User: The target is a DUF6673 domain-containing protein from Lachnospiraceae: MFEWNKEKFDFNFLNADIMKRFDAAEKTMWDGLSGYEKEHAPDGNLTADGVIAECSIIDTFFDDLFGEGTAGKMFTQEHDLGERVKAVKKLYRLREEQLKGHARAVDDITRLAQGK

The starting binder is a nanobody: QVQLQESGGGLVQAGGSLRLSCAASRSDDIIIRMNWYRQPPGMQRELVATIFYSGSTTYADSVKGRFTISRDRARNTVYLQMNSLKPEDTGVYYCNAQGWASDSPRLLNYWGQGTQVTVSS

In silico complex, binder last:
């Protein structure tokens, strides 16, 4: 369960359909953000237009992952990049927590299979 | 700030194998993917392989089936297993990490110093 500003979204990264959707949405978001900065902000200094552009890219990421209109429910401030990046980072930490639990379970099974 | 240290390069005959390692320092930065790039002599740096945080991998067409990227999360290390090496695989191999700064919305793009791979015929 992913939560942001009292909104709740189903998120289980160990579900194959969710994993595929996340990986596709992440690739699109990262390519969009890095491509924009390579072309328009190579020193990392964004203009107001750049902040707006990157907010739009992140809004699309959440809409692609959780459905149309998701970003509109999540974010309280129009064109606030900091709010949006914090939400992405929170989601990444939840994904990390889910993957760590799985990795421990797989490692335990592998040890049992090898310890015959 | 993440620091990357490559190792495992060297001289090998065609058909041989090498395993490159990239040890990453611990950091609060959020790394979303790790890449291997290579720079052949007199040419531009090119992407070879990517491993995403999920464990998903992608490869350049020229190395598919011969190279395998993998990760040891406990050691914070990414590997590139290179099999069936060809002279055209010769170059400097660079580890690259992409992600988000921990303390700002800034994107990060870290590079190692590189390790030389030479494949003789």
């Amino acid at each position: 369960m992913f939560e942001w500003n009292k909104e709740k979204f189903d998120f289980n990264f160990l579900n194959a359909d969710i994993m595929k959707r996340f990986d596709a949405a992440e690739k699109t978001m990262w390519d969009g953000l890095s491509g924009y900065e390579k072309e328009h902000a190579p020193d990392g200094n964004l203009t107001a237009d750049g902040v707006i552009a990157e907010c739009s890219i992140i809004d699309t990421f959440f809409d692609d992952l959780f459905g149309e209109g998701t970003a509109g429910k999540m974010f309280t401030q129009e064109h606030d990049l900091g709010e949006r990046v914090k939400a992405v980072k929170k989601l990444y930490r939840l994904r990390e927590e889910q993957l760590k639990g799985h990795a421990r379970a797989v490692d335990d099974i592998t040890r049992l299979a090898q310890g015959k | 700030q993440v620091q990357l240290q490559e190792s495992g390069g060297g001289l090998v005959q065609a058909g041989g194998s090498l395993r490159l390692s990239c040890a990453a320092s611990r950091s609060d930065d959020i790394i979303i993917r790790m890449n291997w790039y290579r720079q052949p002599p007199g040419m531009q740096r090119e992407l070879v392989a990517t491993i995403f945080y999920s464990g998903s991998t992608t490869y350049a067409d020229s190395v598919k089936g011969r190279f395998t990227i993998s990760r040891d999360r406990a050691r914070n290390t990414v590997y590139l297993q290179m099999n069936s090496l060809k002279p055209e695989d010769t170059g400097v191999y660079y580890c690259n990490a992409q992600g988000w700064a921990s303390d700002s919305p800034r994107l990060l793009n870290y590079w190692g110093q590189g390790t030389q791979v030479t494949v003789s015929s």

Where do they meet?

Advisor: On a mostly helical surface. Nanobody CDR3 covers target W30, L33, V85 and V88, CDR1 reaches target K89 and Y92, and CDR2 lies by target D23, R95 and E96. All structures and binding effects here are computed, not measured. Numbering is sequential along each chain, not an antibody scheme, and mutations always refer to the nanobody.

User: Trial 1 makes S54E and S56R. Would this variant outcompete the starting design?

Advisor: No, it is predicted to lose. Both CDR2 serines originally hydrogen-bond to target D23, and the variant has no reliable binding pose. Glutamate may be repelled by that aspartate, or the longer side chains may not fit.

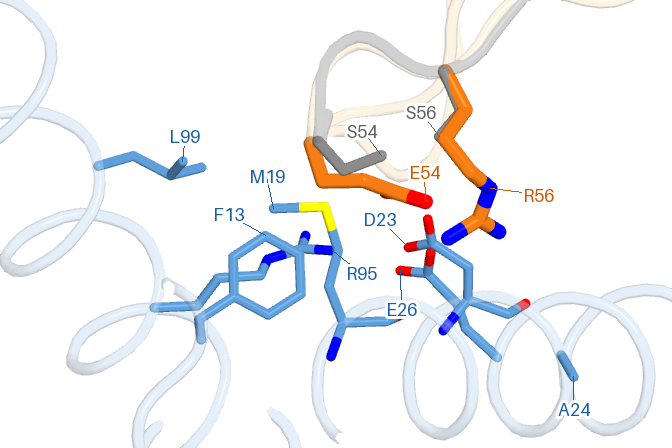
S54E and S56R overlaid on the earlier pose near target F13, D23 and E26, with old side chains gray, new ones orange and the target blue. These views use one predicted model apiece and draw its polar contacts as dashes; the text counts only contacts that most of the models share.

User: Do Y53H and A101P weaken predicted binding?

Advisor: Yes, greatly, and the pose becomes uncertain. Nanobody Y53 lies against target R95, E96 and L99, while the backbone at 101 hydrogen-bonds to target K89. Proline restricts the backbone and could disturb that bond, though histidine may also contribute.

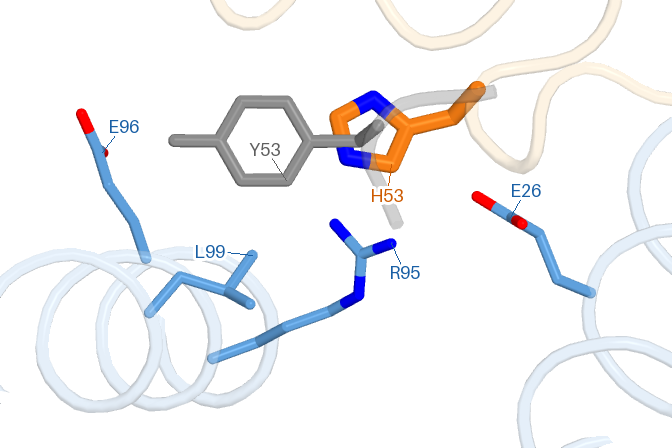
Y53H near target R95, E96 and L99.

User: Does a variant with Y53S and Q98R lose affinity?

Advisor: No, predicted affinity is about the same. Serine trades the tyrosine's packing for hydrogen bonds to target E26 and R95. In CDR3, arginine gives up glutamine's hydrogen bond to target W30 but forms a salt bridge with target E37. Framework R73 also pairs with target E96. Gains and losses may cancel, and neither mutation is kept.

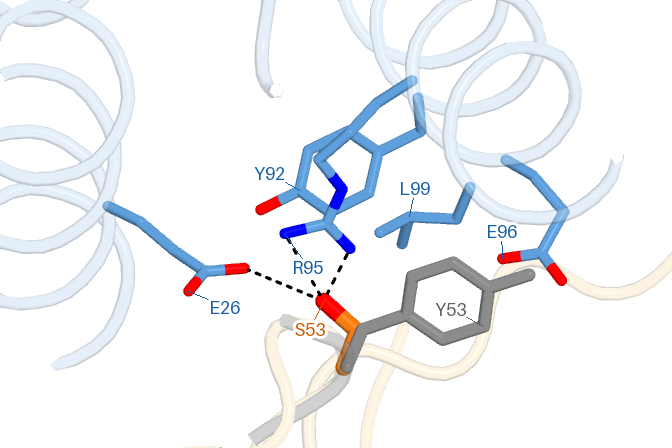
Y53S near target E26, R95 and E96.

User: Does Q98R with L108V compromise binding?

Advisor: Yes, severely in the prediction, leaving no dependable pose. Nanobody L108 only grazes target W30, so its contacts explain little. It may support CDR3, or Q98R may carry a cost that Y53S masks.

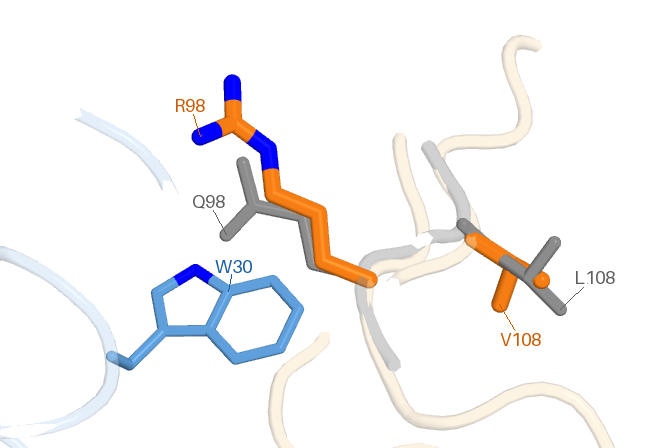
Q98R and L108V overlaid on the earlier pose beside target W30.

User: Would I30Y with F52Y outcompete the starting design?

Advisor: Yes, plausibly it would, by the prediction. In CDR1, the new tyrosine stays against target K89 and exchanges packing on target Y92 for a hydrogen bond to target R93. In CDR2, Y52 rests on target D23, whereas phenylalanine only brushes target E26. Hydroxyls may suit these charged surroundings. Both mutations enter the best design so far.

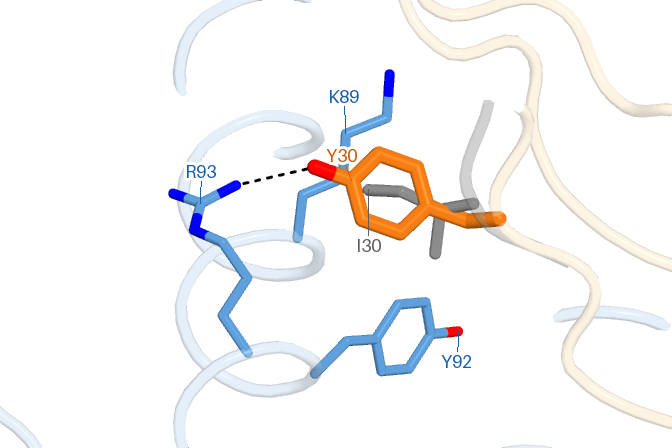
I30Y near target K89, Y92 and R93.

User: Do Y52F and S102D weaken predicted binding?

Advisor: Yes, sharply. The ring at 52 moves from target D23 to E26, and nanobody N109 loses contact with target W30. Aspartate at 102 bonds to target K89 through the backbone, with no salt bridge to repay burying any of its charge. The contacts don't settle which mutation is responsible.

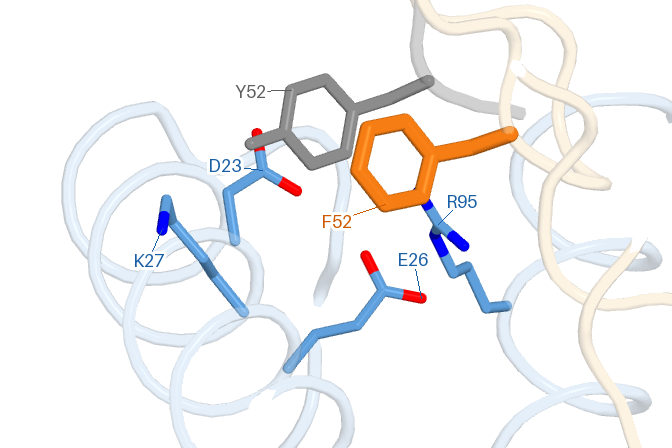
Y52F near target D23, E26 and K27.

User: Does a variant with Y30L and S56Y lose affinity?

Advisor: No, it gains predicted affinity. Leucine drops the hydrogen bond to target R93 but packs against both K89 and Y92. Tyrosine at 56 covers target D23 and K27, where serine has little contact, and nanobody Y52 shifts toward target E26. The added packing may explain the gain. Both mutations are carried forward.

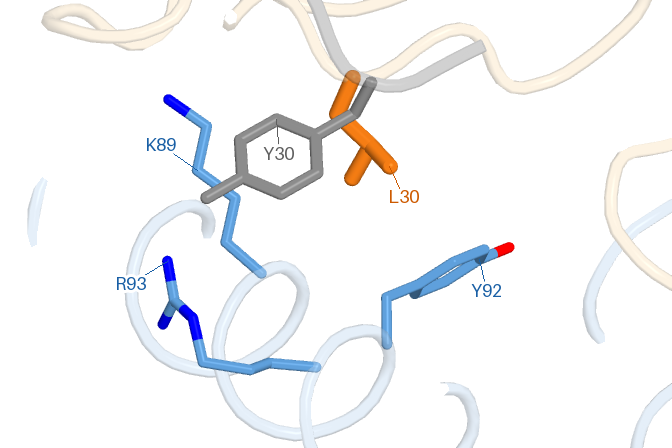
Y30L near target K89, Y92 and R93.

User: Do Q98E and A101M compromise binding relative to the best design so far?

Advisor: No, the variant is predicted to roughly match it. Glutamate keeps glutamine's contacts with target W30 and adds a hydrogen bond to target S34. Methionine preserves the bond to target K89, which needs only the backbone. Neither is adopted.

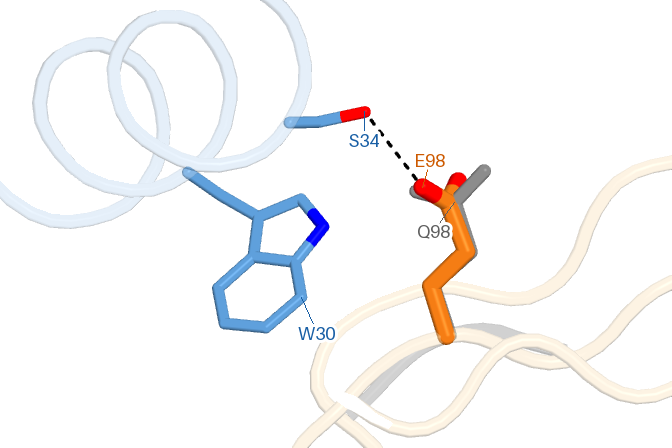
Q98E beside target W30 and S34.

User: Would Q98L with A101Y outcompete the best design so far?

Advisor: No, it is predicted to lose badly, with no trustworthy pose. Leucine cannot make glutamine's side-chain hydrogen bond to target W30, and tyrosine may crowd the loop beside target K89. Either could be responsible.

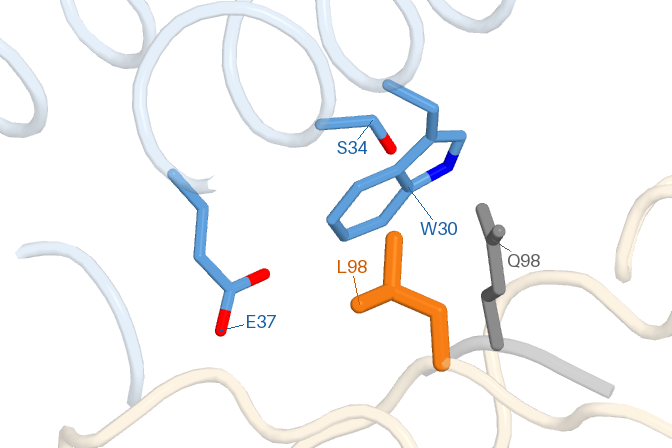
Q98L near target W30, S34 and E37.

User: Do Y52F and L107R weaken predicted binding?

Advisor: No, it looks about unchanged, so neither is kept. Phenylalanine retains target E26 and K27 and reaches W30. In CDR3, arginine gives up leucine's packing on target W30 but stays on L33 and forms salt bridges with target E37 and E54. Tolerance of Y52F here casts suspicion on S102D in trial 6, although the backgrounds differ.

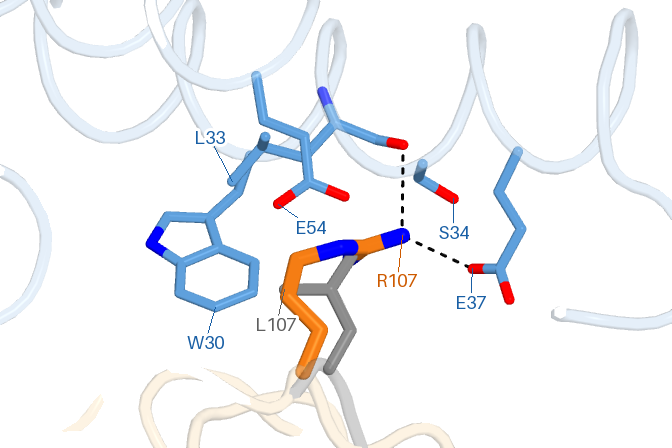
L107R near target L33, E37 and E54.

User: Does a variant with W100F and S104Q lose affinity?

Advisor: Yes, much of its predicted affinity is lost. Nanobody W100 sits among target M29, W30, L33, V85, V88 and K89, and the smaller phenylalanine no longer reaches M29 or L33. Glutamine at 104 loses the backbone bond to target K89, and the pose shifts. An underfilled hydrophobic pocket and a loosened loop are both plausible causes.

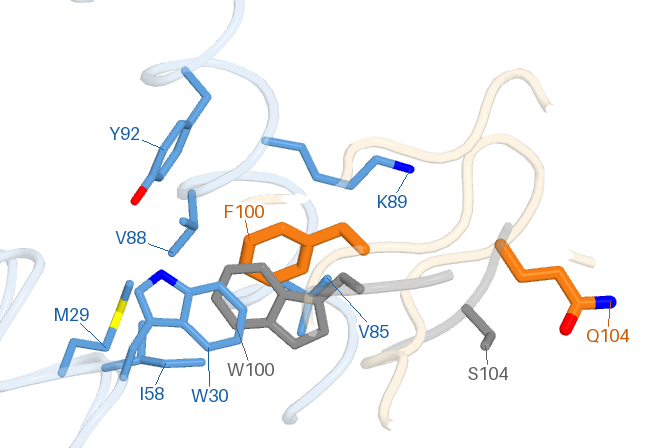
W100F and S104Q near target M29, W30, V85 and K89.

User: Do S54A and G99A compromise binding?

Advisor: Yes, heavily in the prediction, and no clear pose emerges. Alanine removes the hydroxyl at 54, where serine bonds to target D23 and E26. Nanobody G99 hardly meets target W30, but glycine may permit a backbone shape that positions its neighbor W100.

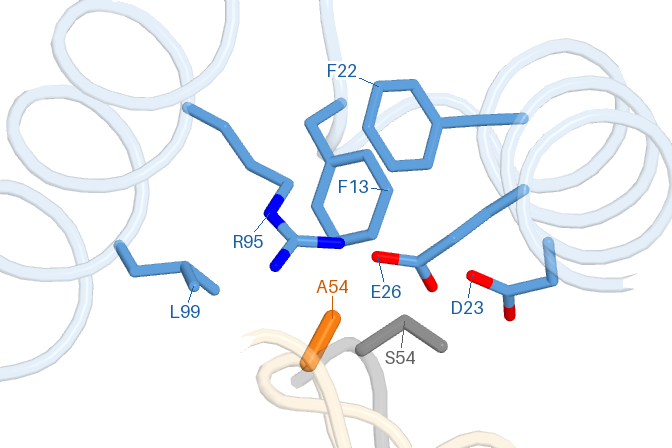
S54A near target D23, E26 and R95.

User: Would Y52M with L107S outcompete the best design so far?

Advisor: No, it is expected to fall far behind, and its pose is uncertain. Methionine replaces the ring lying on target E26 and K27, while serine is probably too short to cover target W30, L33 and E37 as leucine does.

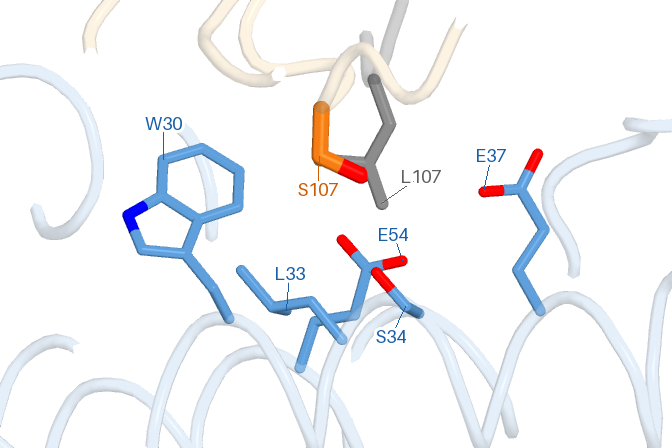
L107S near target W30, L33 and E37.

User: Do Y53F and L107I weaken predicted binding?

Advisor: No, it looks essentially unaffected. Phenylalanine stays on target Y92 and replaces the hydrogen bond to E96 with packing. Isoleucine touches the same three target residues as leucine. The hydroxyl at 53 and the exact branching at 107 seem dispensable, and the best design so far stands.

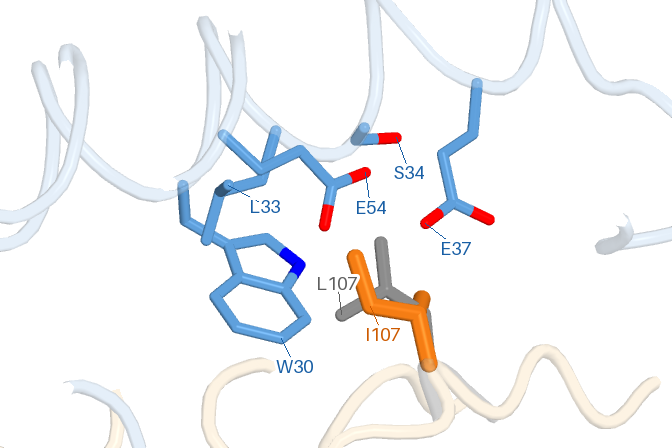
L107I near target W30, L33 and E37.

User: Does a variant with Y53I and P105Q lose affinity?

Advisor: Yes, the predicted loss is large. Isoleucine touches target E96 but gives up the hydrogen bond and the packing on Y92. In CDR3, glutamine keeps target G82 and V85 but loses L81. Proline's rigid, nonpolar ring probably suits that hydrophobic patch better, though both mutations may contribute.

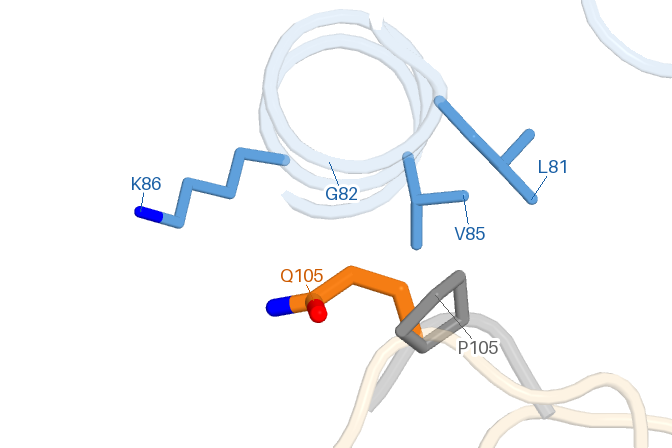
P105Q near target L81, G82 and V85.

User: Do Y53N and S54V compromise binding?

Advisor: Yes, the prediction is far poorer, without a settled pose. Asparagine removes the ring lying on target Y92. Valine puts a branched, nonpolar group where serine bonds to target D23 and E26, and may crowd this part of CDR2.

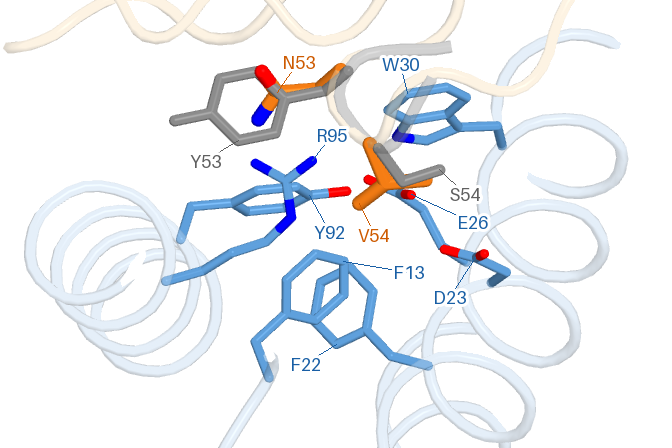
S54V and Y53N near target D23, E26 and Y92.

User: Would Y53S with S54G outcompete the best design so far?

Advisor: Yes, it is predicted to win, and both mutations are kept. Serine at 53 leaves target Y92 and E96 to hydrogen-bond with E26 and R95, two partners of the old S54. Glycine only skims target F13 and R95, and nanobody Y56 loses contact with target K27. Y53S gives no net gain alongside Q98R, so glycine's flexibility may help it settle here, but that is an inference.

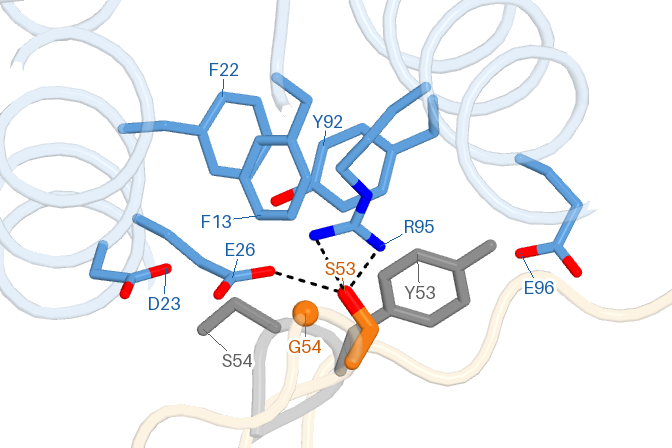
Y53S and S54G near target D23, E26 and R95.

User: Do T58S and G99Y weaken predicted binding?

Advisor: Yes, substantially. Nanobody T58 and G99 only brush target K27 and W30, respectively, and neither replacement makes lasting contact. Neighboring Q98, however, loses both its packing and its hydrogen bond with target W30. This suggests that bulk at 99 distorts CDR3, although T58S is not tested separately.

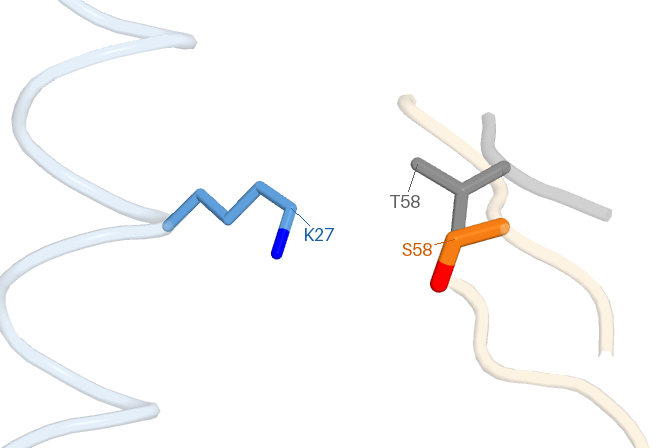
T58S near target K27.

User: Does a variant with Y52I and Q98R lose affinity?

Advisor: Yes, predicted affinity drops steeply. Isoleucine keeps target E26 but loses K27. Arginine bonds to target S34 and forms a salt bridge with E37, at the expense of the hydrogen bond to W30. The new bonds apparently cannot offset losing that bond, the ring at 52, or both.

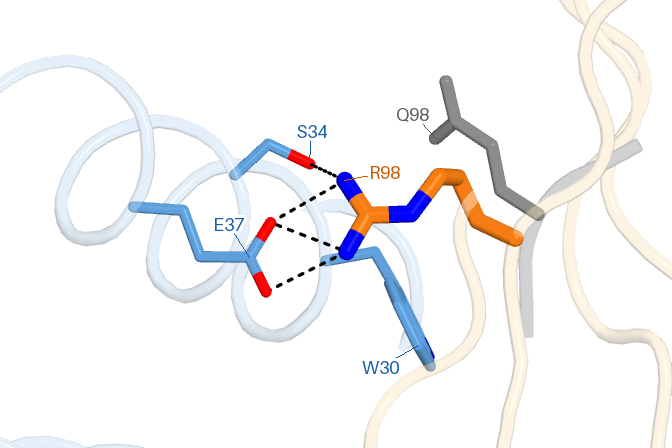
Q98R near target W30, S34 and E37.

User: Which design is best overall?

Advisor: The one from trial 17, which differs from the start by I30L, F52Y, Y53S, S54G and S56Y. It is predicted to bind far better, with a confidently modelled interface: QVQLQESGGGLVQAGGSLRLSCAASRSDDLIIRMNWYRQPPGMQRELVATIYSGGYTTYADSVKGRFTISRDRARNTVYLQMNSLKPEDTGVYYCNAQGWASDSPRLLNYWGQGTQVTVSS

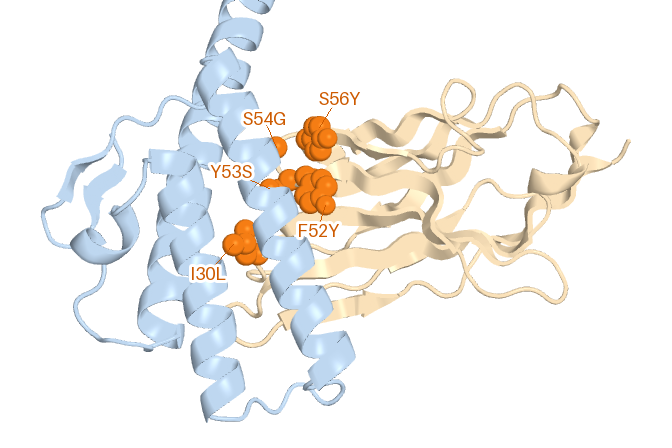
The final complex, with the target pale blue, the nanobody pale orange and side chains that differ from the start as orange spheres.

User: What does this target want from a binder?

Advisor: The predictions favor a CDR3 with tryptophan at 100 in the hydrophobic pocket, proline at 105 on target L81 and V85, and backbone bonds from 101, 102 and 104 to target K89. Position 98 suits glutamine or glutamate bonding to target W30. Position 107 accepts leucine, isoleucine or an arginine that reaches the nearby acids.

In CDR1, they favor hydrophobic residues at 30 and 32 against target Y92, with R33 paired to target D31. In CDR2, they favor aromatic rings at 52 and 56 along target D23, E26 and K27, and serine at 53 bonding to target E26 and R95, followed by glycine. Framework R73 adds a salt bridge to target E96.

Because mutations come in pairs, the warnings are tentative. The predictions discourage anything larger than serine or nonpolar alanine at 54, replacing glycine at 99, proline or tyrosine at 101, aspartate at 102, losing the ring at 52, and smaller side chains at 100 or 107. An extra salt bridge is no guarantee of better predicted binding.